Mutating a minibinder against a DUF1871 domain-containing protein

The binder covers two stretches of a DUF1871 domain-containing protein from Actinomycetes. One is a loop of mostly nonpolar residues mixed with acidic ones, and the other runs from the end of a helix into a second loop. All structures and binding effects here are computed estimates that have not been tested by experiment.

Target sequence: MRAAEIEDNLKYLLNQWDPVGVADLVDDEYECLVAPLLTRLGAGAGRAEVSEFLWTELEGHFGLNPYHHREHYGVDGLADRLVAWWAAVAEA

Starting binder, 92 residues: MSETRIVRISENLTVEIRMREDIDEDGELVYVLDVEIVDRKTGELVEVEFEIFNAPVFNEAERIARKLKKQGASFETAKKMAERLEERLGKQ

This is the structural model for those sequences.
Amino acid sequence: MRAAEIEDNLKYLLNQWDPVGVADLVDDEYECLVAPLLTRLGAGAGRAEVSEFLWTELEGHFGLNPYHHREHYGVDGLADRLVAWWAAVAEA
Amino acid sequence: MSETRIVRISENLTVEIRMREDIDEDGELVYVLDVEIVDRKTGELVEVEFEIFNAPVFNEAERIARKLKKQGASFETAKKMAERLEERLGKQ
Repeated sequence: MRAAEIEDNLKYLLNQWDPVGVADLVDDEYECLVAPLLTRLGAGAGRAEVSEFLWTELEGHFGLNPYHHREHYGVDGLADRLVAWWAAVAEA
Repeated sequence: MSETRIVRISENLTVEIRMREDIDEDGELVYVLDVEIVDRKTGELVEVEFEIFNAPVFNEAERIARKLKKQGASFETAKKMAERLEERLGKQ
């Protein structure tokens, strides 16, 4: 799979997740997450590491409510999807 | 203390984002975000004011407004952005 196709797939998954709720207004809101996620996934990051990265970015970069638990924003669910997606990319 | 960011989306369309510290009726420090959108050609104005959990929301609001500028967003899109910020990032 080409690097551009991988990036587009990841952008699609992030926009589907859309924890800030503005993907219908701004199509590049989560683009800043693409390179860091690919670096982590390529280095073998599992669910826990990906979840922690996503949570840290939600609180520190996006300013989401720190008193909601992760599942309110679907963090663990997205991390599972990204790890599974990356495994499929690696086999192709 | 108060801070202001102004994003001129287009010739007649401006988003002004203000953050201030305030004291609630219990004497506790709170942050308040104010998002004002003005279309000088039509005279349309929307202002949304809400408490936020984290000061980073101020930076996120500016980033979204600048992305709206990049894509040439309309007044209606900027209005939806302000409403979404209150709904998704505000204390409720």

The binder's first helix carries E60, R63, I64, K67, L68, K70 and Q71 toward the target's V22, L25, V26, D28, E29, H61 and F62. Its second helix reaches the target's P19 to L25, and the loop holding binder F53 and N54 meets target L64 to Y67. Mutations always refer to the binder, and each variant is built on and compared with the best design so far.

1. R84M with R88M is strongly disfavored by the calculation. In the binder's second helix, R84 forms a salt bridge with target D24 and hydrogen-bonds to the backbone of G21, while R88 bonds to the backbone of target P19. The methionines rest against target G21 and V20 but cannot donate side-chain hydrogen bonds, which probably explains the loss.

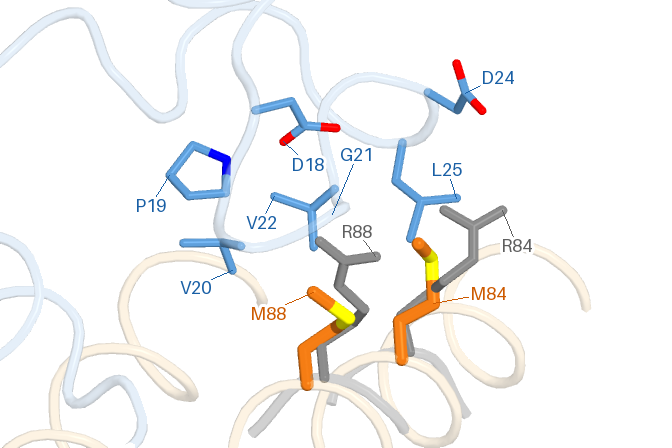
R84M and R88M near target P19, V20, G21 and D24, with old side chains gray, new ones orange and target residues blue. Each close-up shows one of several predicted models, with close polar atoms joined by dashes; the discussion ignores those that don't recur across predictions.

2. The calculation heavily disfavors P56L with M81Q, and the complex cannot be modeled reliably. Binder P56 only grazes target E59, G60, H61 and G63, and binder M81 grazes target L25. Such light contacts don't explain the result, though crowding by leucine is one possibility.

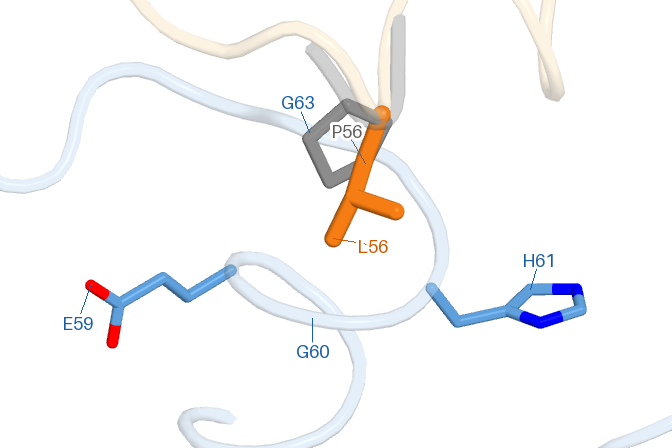
P56L overlaid on the earlier pose, beside target E59, G60, H61 and G63.

3. V57T, R63T, K67Y and R88M together are strongly disfavored, with no dependable binding geometry. Binder V57 lies against target G63, R63 bonds to the backbone of target H61, and K67 bonds to the backbone of target D28 and E29 while pairing with E29's charge. Removing three positive charges opposite an acidic surface is a plausible cause.

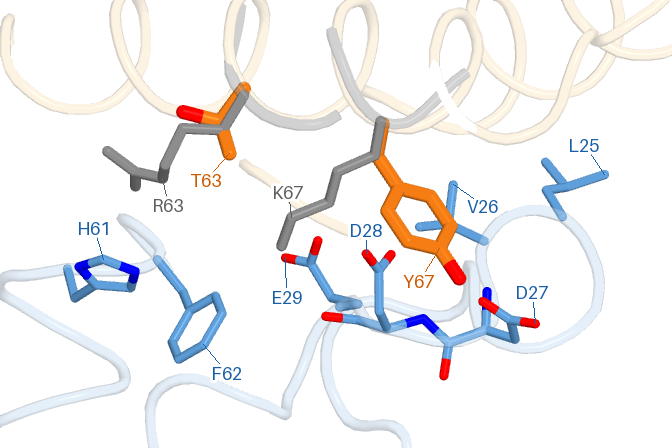
K67Y and R63T overlaid on the earlier pose, near target D28, E29 and H61.

4. E60F with R88Y is disfavored. Binder F60 adds contact with target V20, and Y88 spreads over target P19, V20, L64 and Y73, giving up arginine's backbone bond. Although binder R63 gains a salt bridge to target E29, binder I64, K67 and L68 each lose an interaction. The rings may gain their contacts at the expense of the first helix's fit.

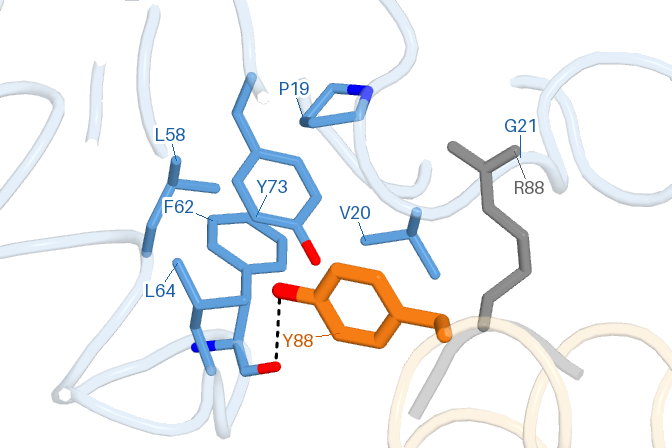
R88Y among target P19, V20, L64 and Y73.

5. For E60N with R84K, the calculation is indifferent. Binder E60 sits close to the like-charged target E29, whereas N60 hydrogen-bonds to it and to the backbone of F62. However, binder K84 lacks arginine's bonds to target G21 and D24, and binder K70 loses its salt bridge with target D28. Gains and losses may cancel, and the starting design is kept.

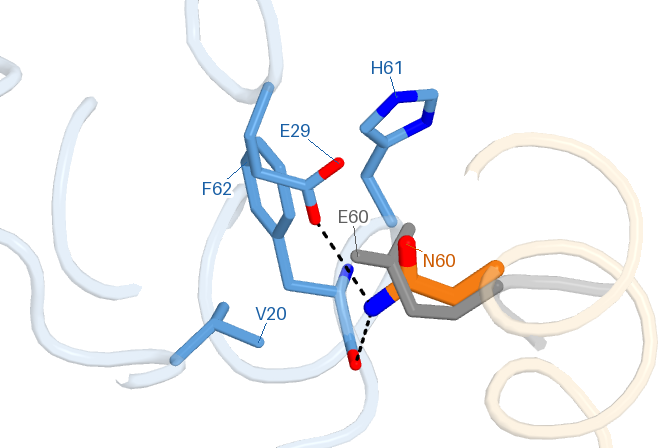
E60N beside target E29, H61 and F62.

6. E60K with Q71N is disfavored by a wide margin, and the binder's placement becomes uncertain. Lysine might be expected to suit target E29, but it joins binder R63 and K67 in an already positive patch. The shorter N71 may also miss the backbone of target L25, which glutamine reaches.

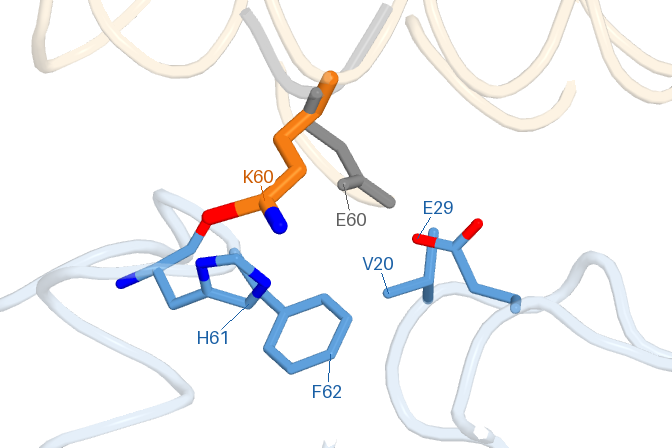
E60K near target V20, E29 and F62.

7. Combining E60N, R63E, K70E and T77D is strongly disfavored and gives no reliable complex. N60 is tolerated in variant 5, so suspicion falls on the new acids. They approach an acidic loop, reverse the binder charge paired with target D28, and replace the threonine touching target L25 with a charged group.

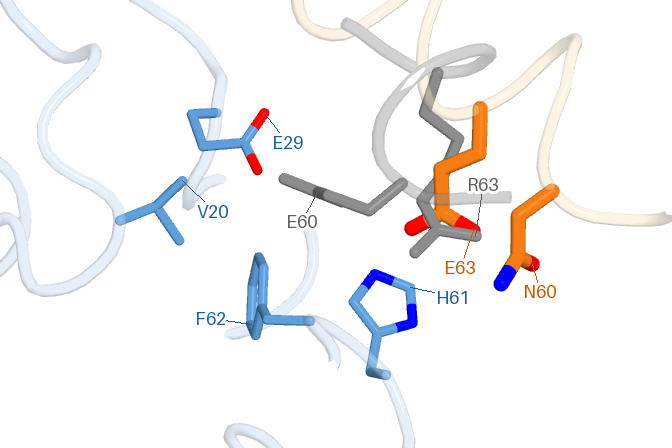
E60N and R63E overlaid on the earlier pose, near target E29, H61 and F62.

8. The calculation strongly disfavors V57S, R63L, L68F and K80V, finding no convincing arrangement. Leucine cannot reproduce R63's bond to the backbone of target H61. The other mutations reshape the side chains resting on target G63, V26 and L25, so the cause cannot be narrowed down.

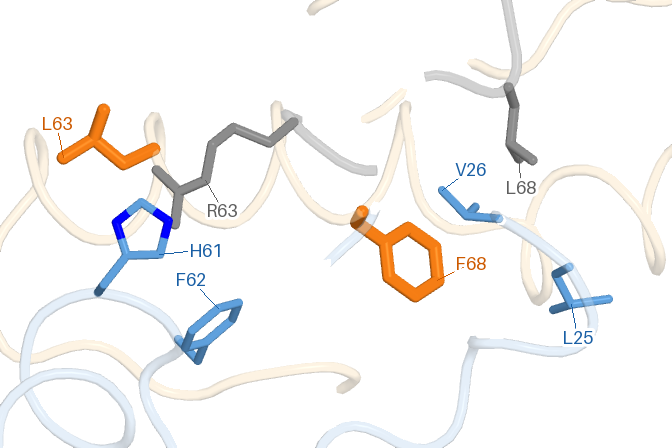
R63L and L68F overlaid on the earlier pose, near target L25, V26, H61 and F62.

9. F53L with R63L is also heavily disfavored, leaving the docking unresolved. Binder F53 lays its ring against target N65, P66 and Y67, and leucine offers no flat aromatic face. That may matter, but R63's hydrogen-bonding group disappears too.

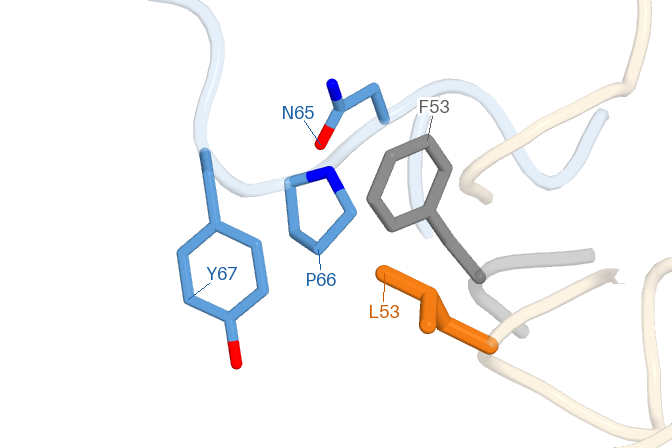
F53L overlaid on the earlier pose, beside target N65, P66 and Y67.

10. F53N, N54F, E60R and Q71N are strongly disfavored as a set, and no trustworthy model results. The binder loop loses its ring at 53 and the amide at 54 that bonds to the backbone of target L64. As in variant 6, a positive residue at 60 accompanies a shortened 71, so those effects remain entangled.

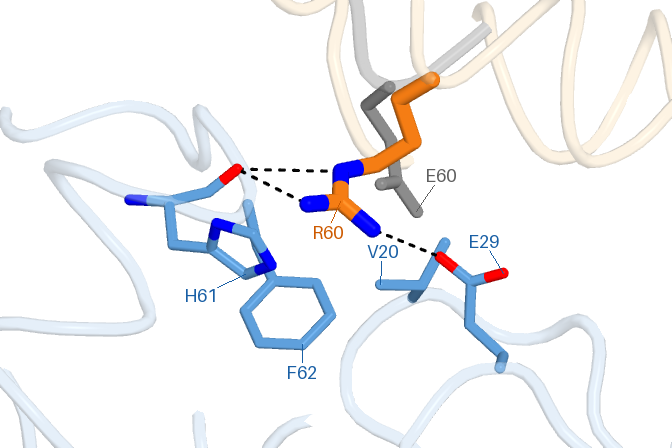
E60R near target V20, E29 and F62.

11. N54Y, R63E, L68I and R84T leave the design heavily disfavored, without a well-defined complex. The mutations replace the side chains bonding to the backbone of target L64, H61 and G21, remove the partner of target D24, and alter the contact with V26. Losses spread so widely could plausibly add up.

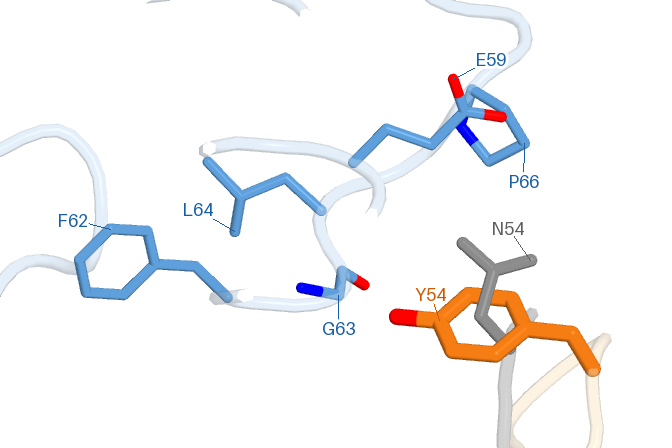
N54Y overlaid on the earlier pose, near target E59, G63, L64 and P66.

12. The pair F53K and K67E is strongly disfavored, and its binding position is unclear. Glutamate at binder 67 would face target D28 and E29, likely turning attraction into repulsion. Lysine at 53 also removes the ring from target P66 and Y67.

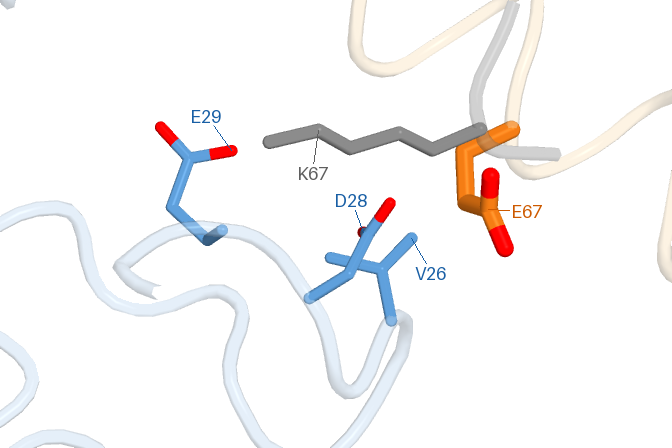
K67E beside target V26, D28 and E29.

13. N54E with L89N is sharply disfavored, again without a credible complex. Both original residues engage target L64, N54 through a backbone hydrogen bond and L89 through nonpolar contact. A charged glutamate has no amide hydrogen to donate, and asparagine is a poor match for a leucine side chain, so either could contribute.

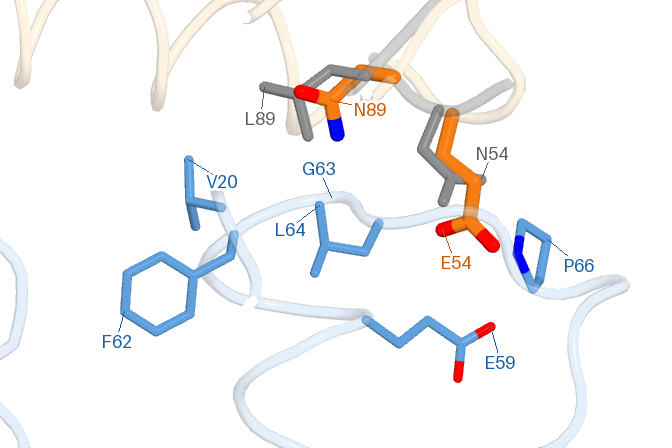
N54E and L89N near target G63, L64 and P66.

14. The calculation strongly disfavors E60L with R63K. Binder L60 still touches target F62 and removes the like-charge pairing, but K63 only brushes target E29 and H61, losing arginine's backbone bond. Binder K67 takes over target D28 from K70 and loses its bond to the backbone of E29. Keeping a positive charge at 63 is apparently not enough in this combination.

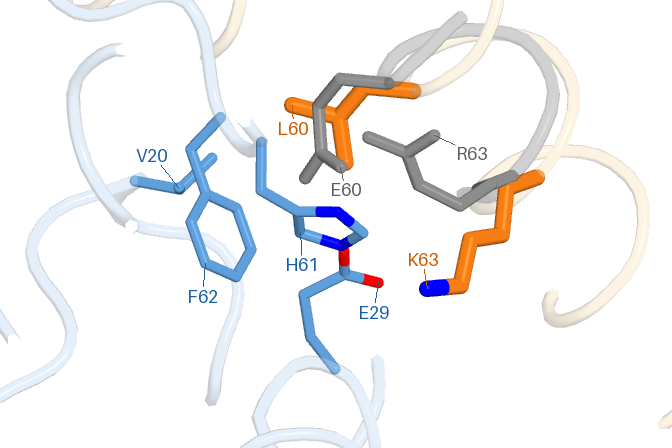
E60L and R63K near target E29, H61 and F62.

15. R63L, K80A, M81H and R84F are together strongly disfavored, yielding no dependable pose. The binder loses the arginines that bond to target H61, G21 and D24, while the side chains at 80 and 81 beside target L25 also change. Polar anchors go from both helices at once, which may be the problem.

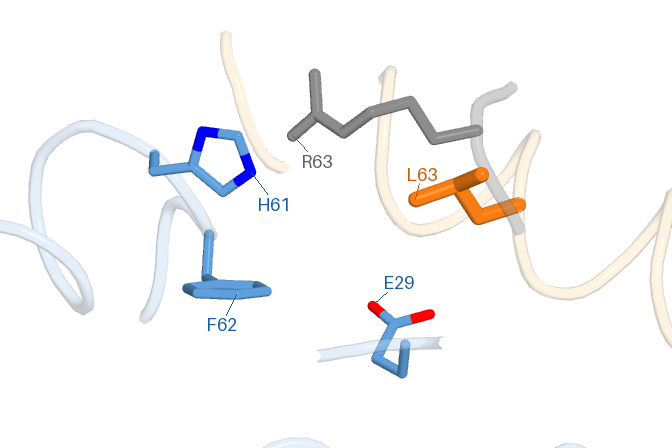
R63L beside target E29, H61 and F62.

16. F53S with K70Y is heavily disfavored, and the model cannot settle the binder's position. Serine is too small to cover target N65, P66 and Y67 as phenylalanine does, and tyrosine cannot form K70's salt bridge with target D28. This variant alone does not separate the two.

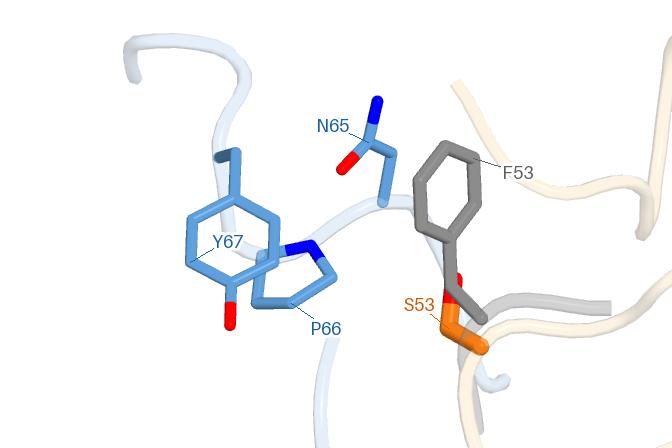
F53S overlaid on the earlier pose, beside target N65, P66 and Y67.

17. F53Y with R88N is favored by the calculation and becomes the best design so far. Binder Y53 preserves the ring contacts with target N65, P66 and Y67. N88 still touches target V20 and bonds to its backbone instead of P19's. A short amide may suit this loop better than a long, flexible arginine, though either mutation could supply the gain.

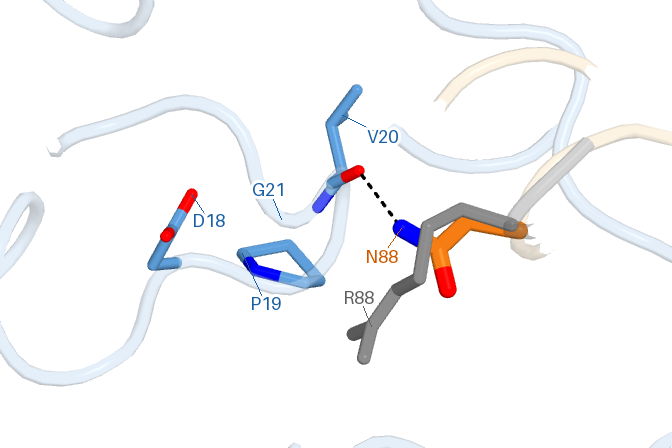
R88N beside target P19, V20 and G21.

18. Adding E60T and K70Y is favored, and both are carried forward. Binder T60 removes the negative charge near target E29 and hydrogen-bonds to the backbone of H61 and F62. Binder R63 trades its H61 backbone bond for a salt bridge with E29, and I64 gains contact with target V26, while K67 loses its E29 backbone bond. Y70 makes no lasting target contact, so T60 is the likelier source of the gain. Tolerance of Y70 here also points toward F53S as the trouble in variant 16.

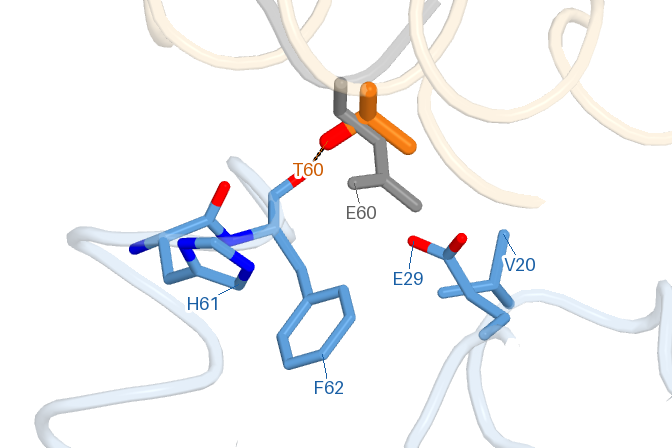
E60T beside target E29, H61 and F62.

19. The calculation favors M1P, P56A, A78L and E86A, and all are kept. Only position 56 meets the target, where alanine sits more loosely than proline against G60. Elsewhere, binder E28 gains a hydrogen bond to target Y67, N54 bonds to the backbone of target E59, and L68 reaches target L25. Binder Y53, K67 and L89 lose contact with target N65, V26 and L64, respectively. A small repositioning may be responsible, but the contacts don't identify which mutation helps.

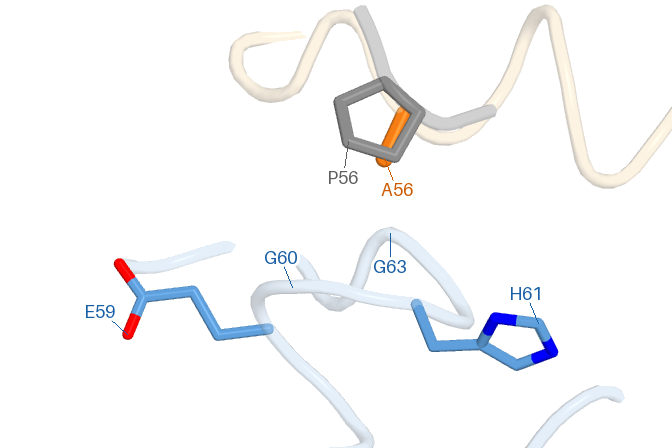
P56A beside target E59, G60, H61 and G63.

Variant 19 is the best design overall. It carries M1P, F53Y, P56A, E60T, K70Y, A78L, E86A and R88N, and is strongly favored over the start, with a confidently predicted interface.

Final sequence: PSETRIVRISENLTVEIRMREDIDEDGELVYVLDVEIVDRKTGELVEVEFEIYNAAVFNTAERIARKLKYQGASFETLKKMAERLAENLGKQ

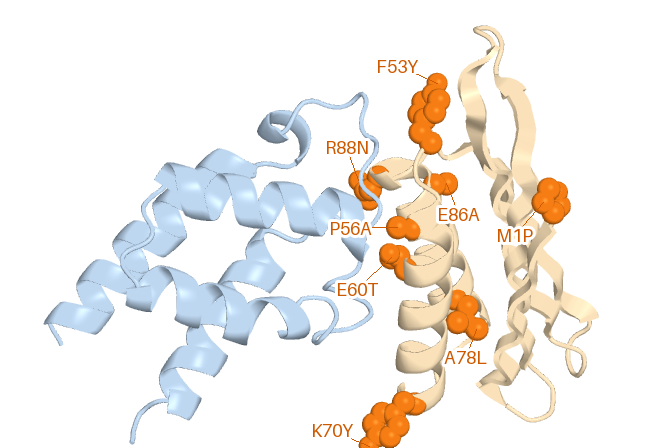
The final complex, with the target pale blue, the binder pale orange and side chains that differ from the start as orange spheres.

For this target, the predictions favor hydrogen bonds to exposed backbone, supported by well-placed positive charges. On the binder, that means an amide at 54 for target E59 and L64, a small neutral polar residue at 60 for H61 and F62, glutamine at 71 for L25, and asparagine at 88 for V20. Binder R63 and K67 serve the acidic patch of target D28 and E29, while R84 pairs with target D24 and bonds to G21. The charge at binder 70 appears dispensable.

The favored designs also keep an aromatic ring at binder 53 against target P66 and Y67, valine at 57 against G63, and aliphatic residues at 64 and 68 over target V22, L25 and V26. The predictions argue against acids facing the acidic loop, against swapping R63 or R84 for nonpolar residues, and against removing the ring at 53 or putting a large side chain at 60. Every variant combines mutations, so these preferences for individual positions remain inferences.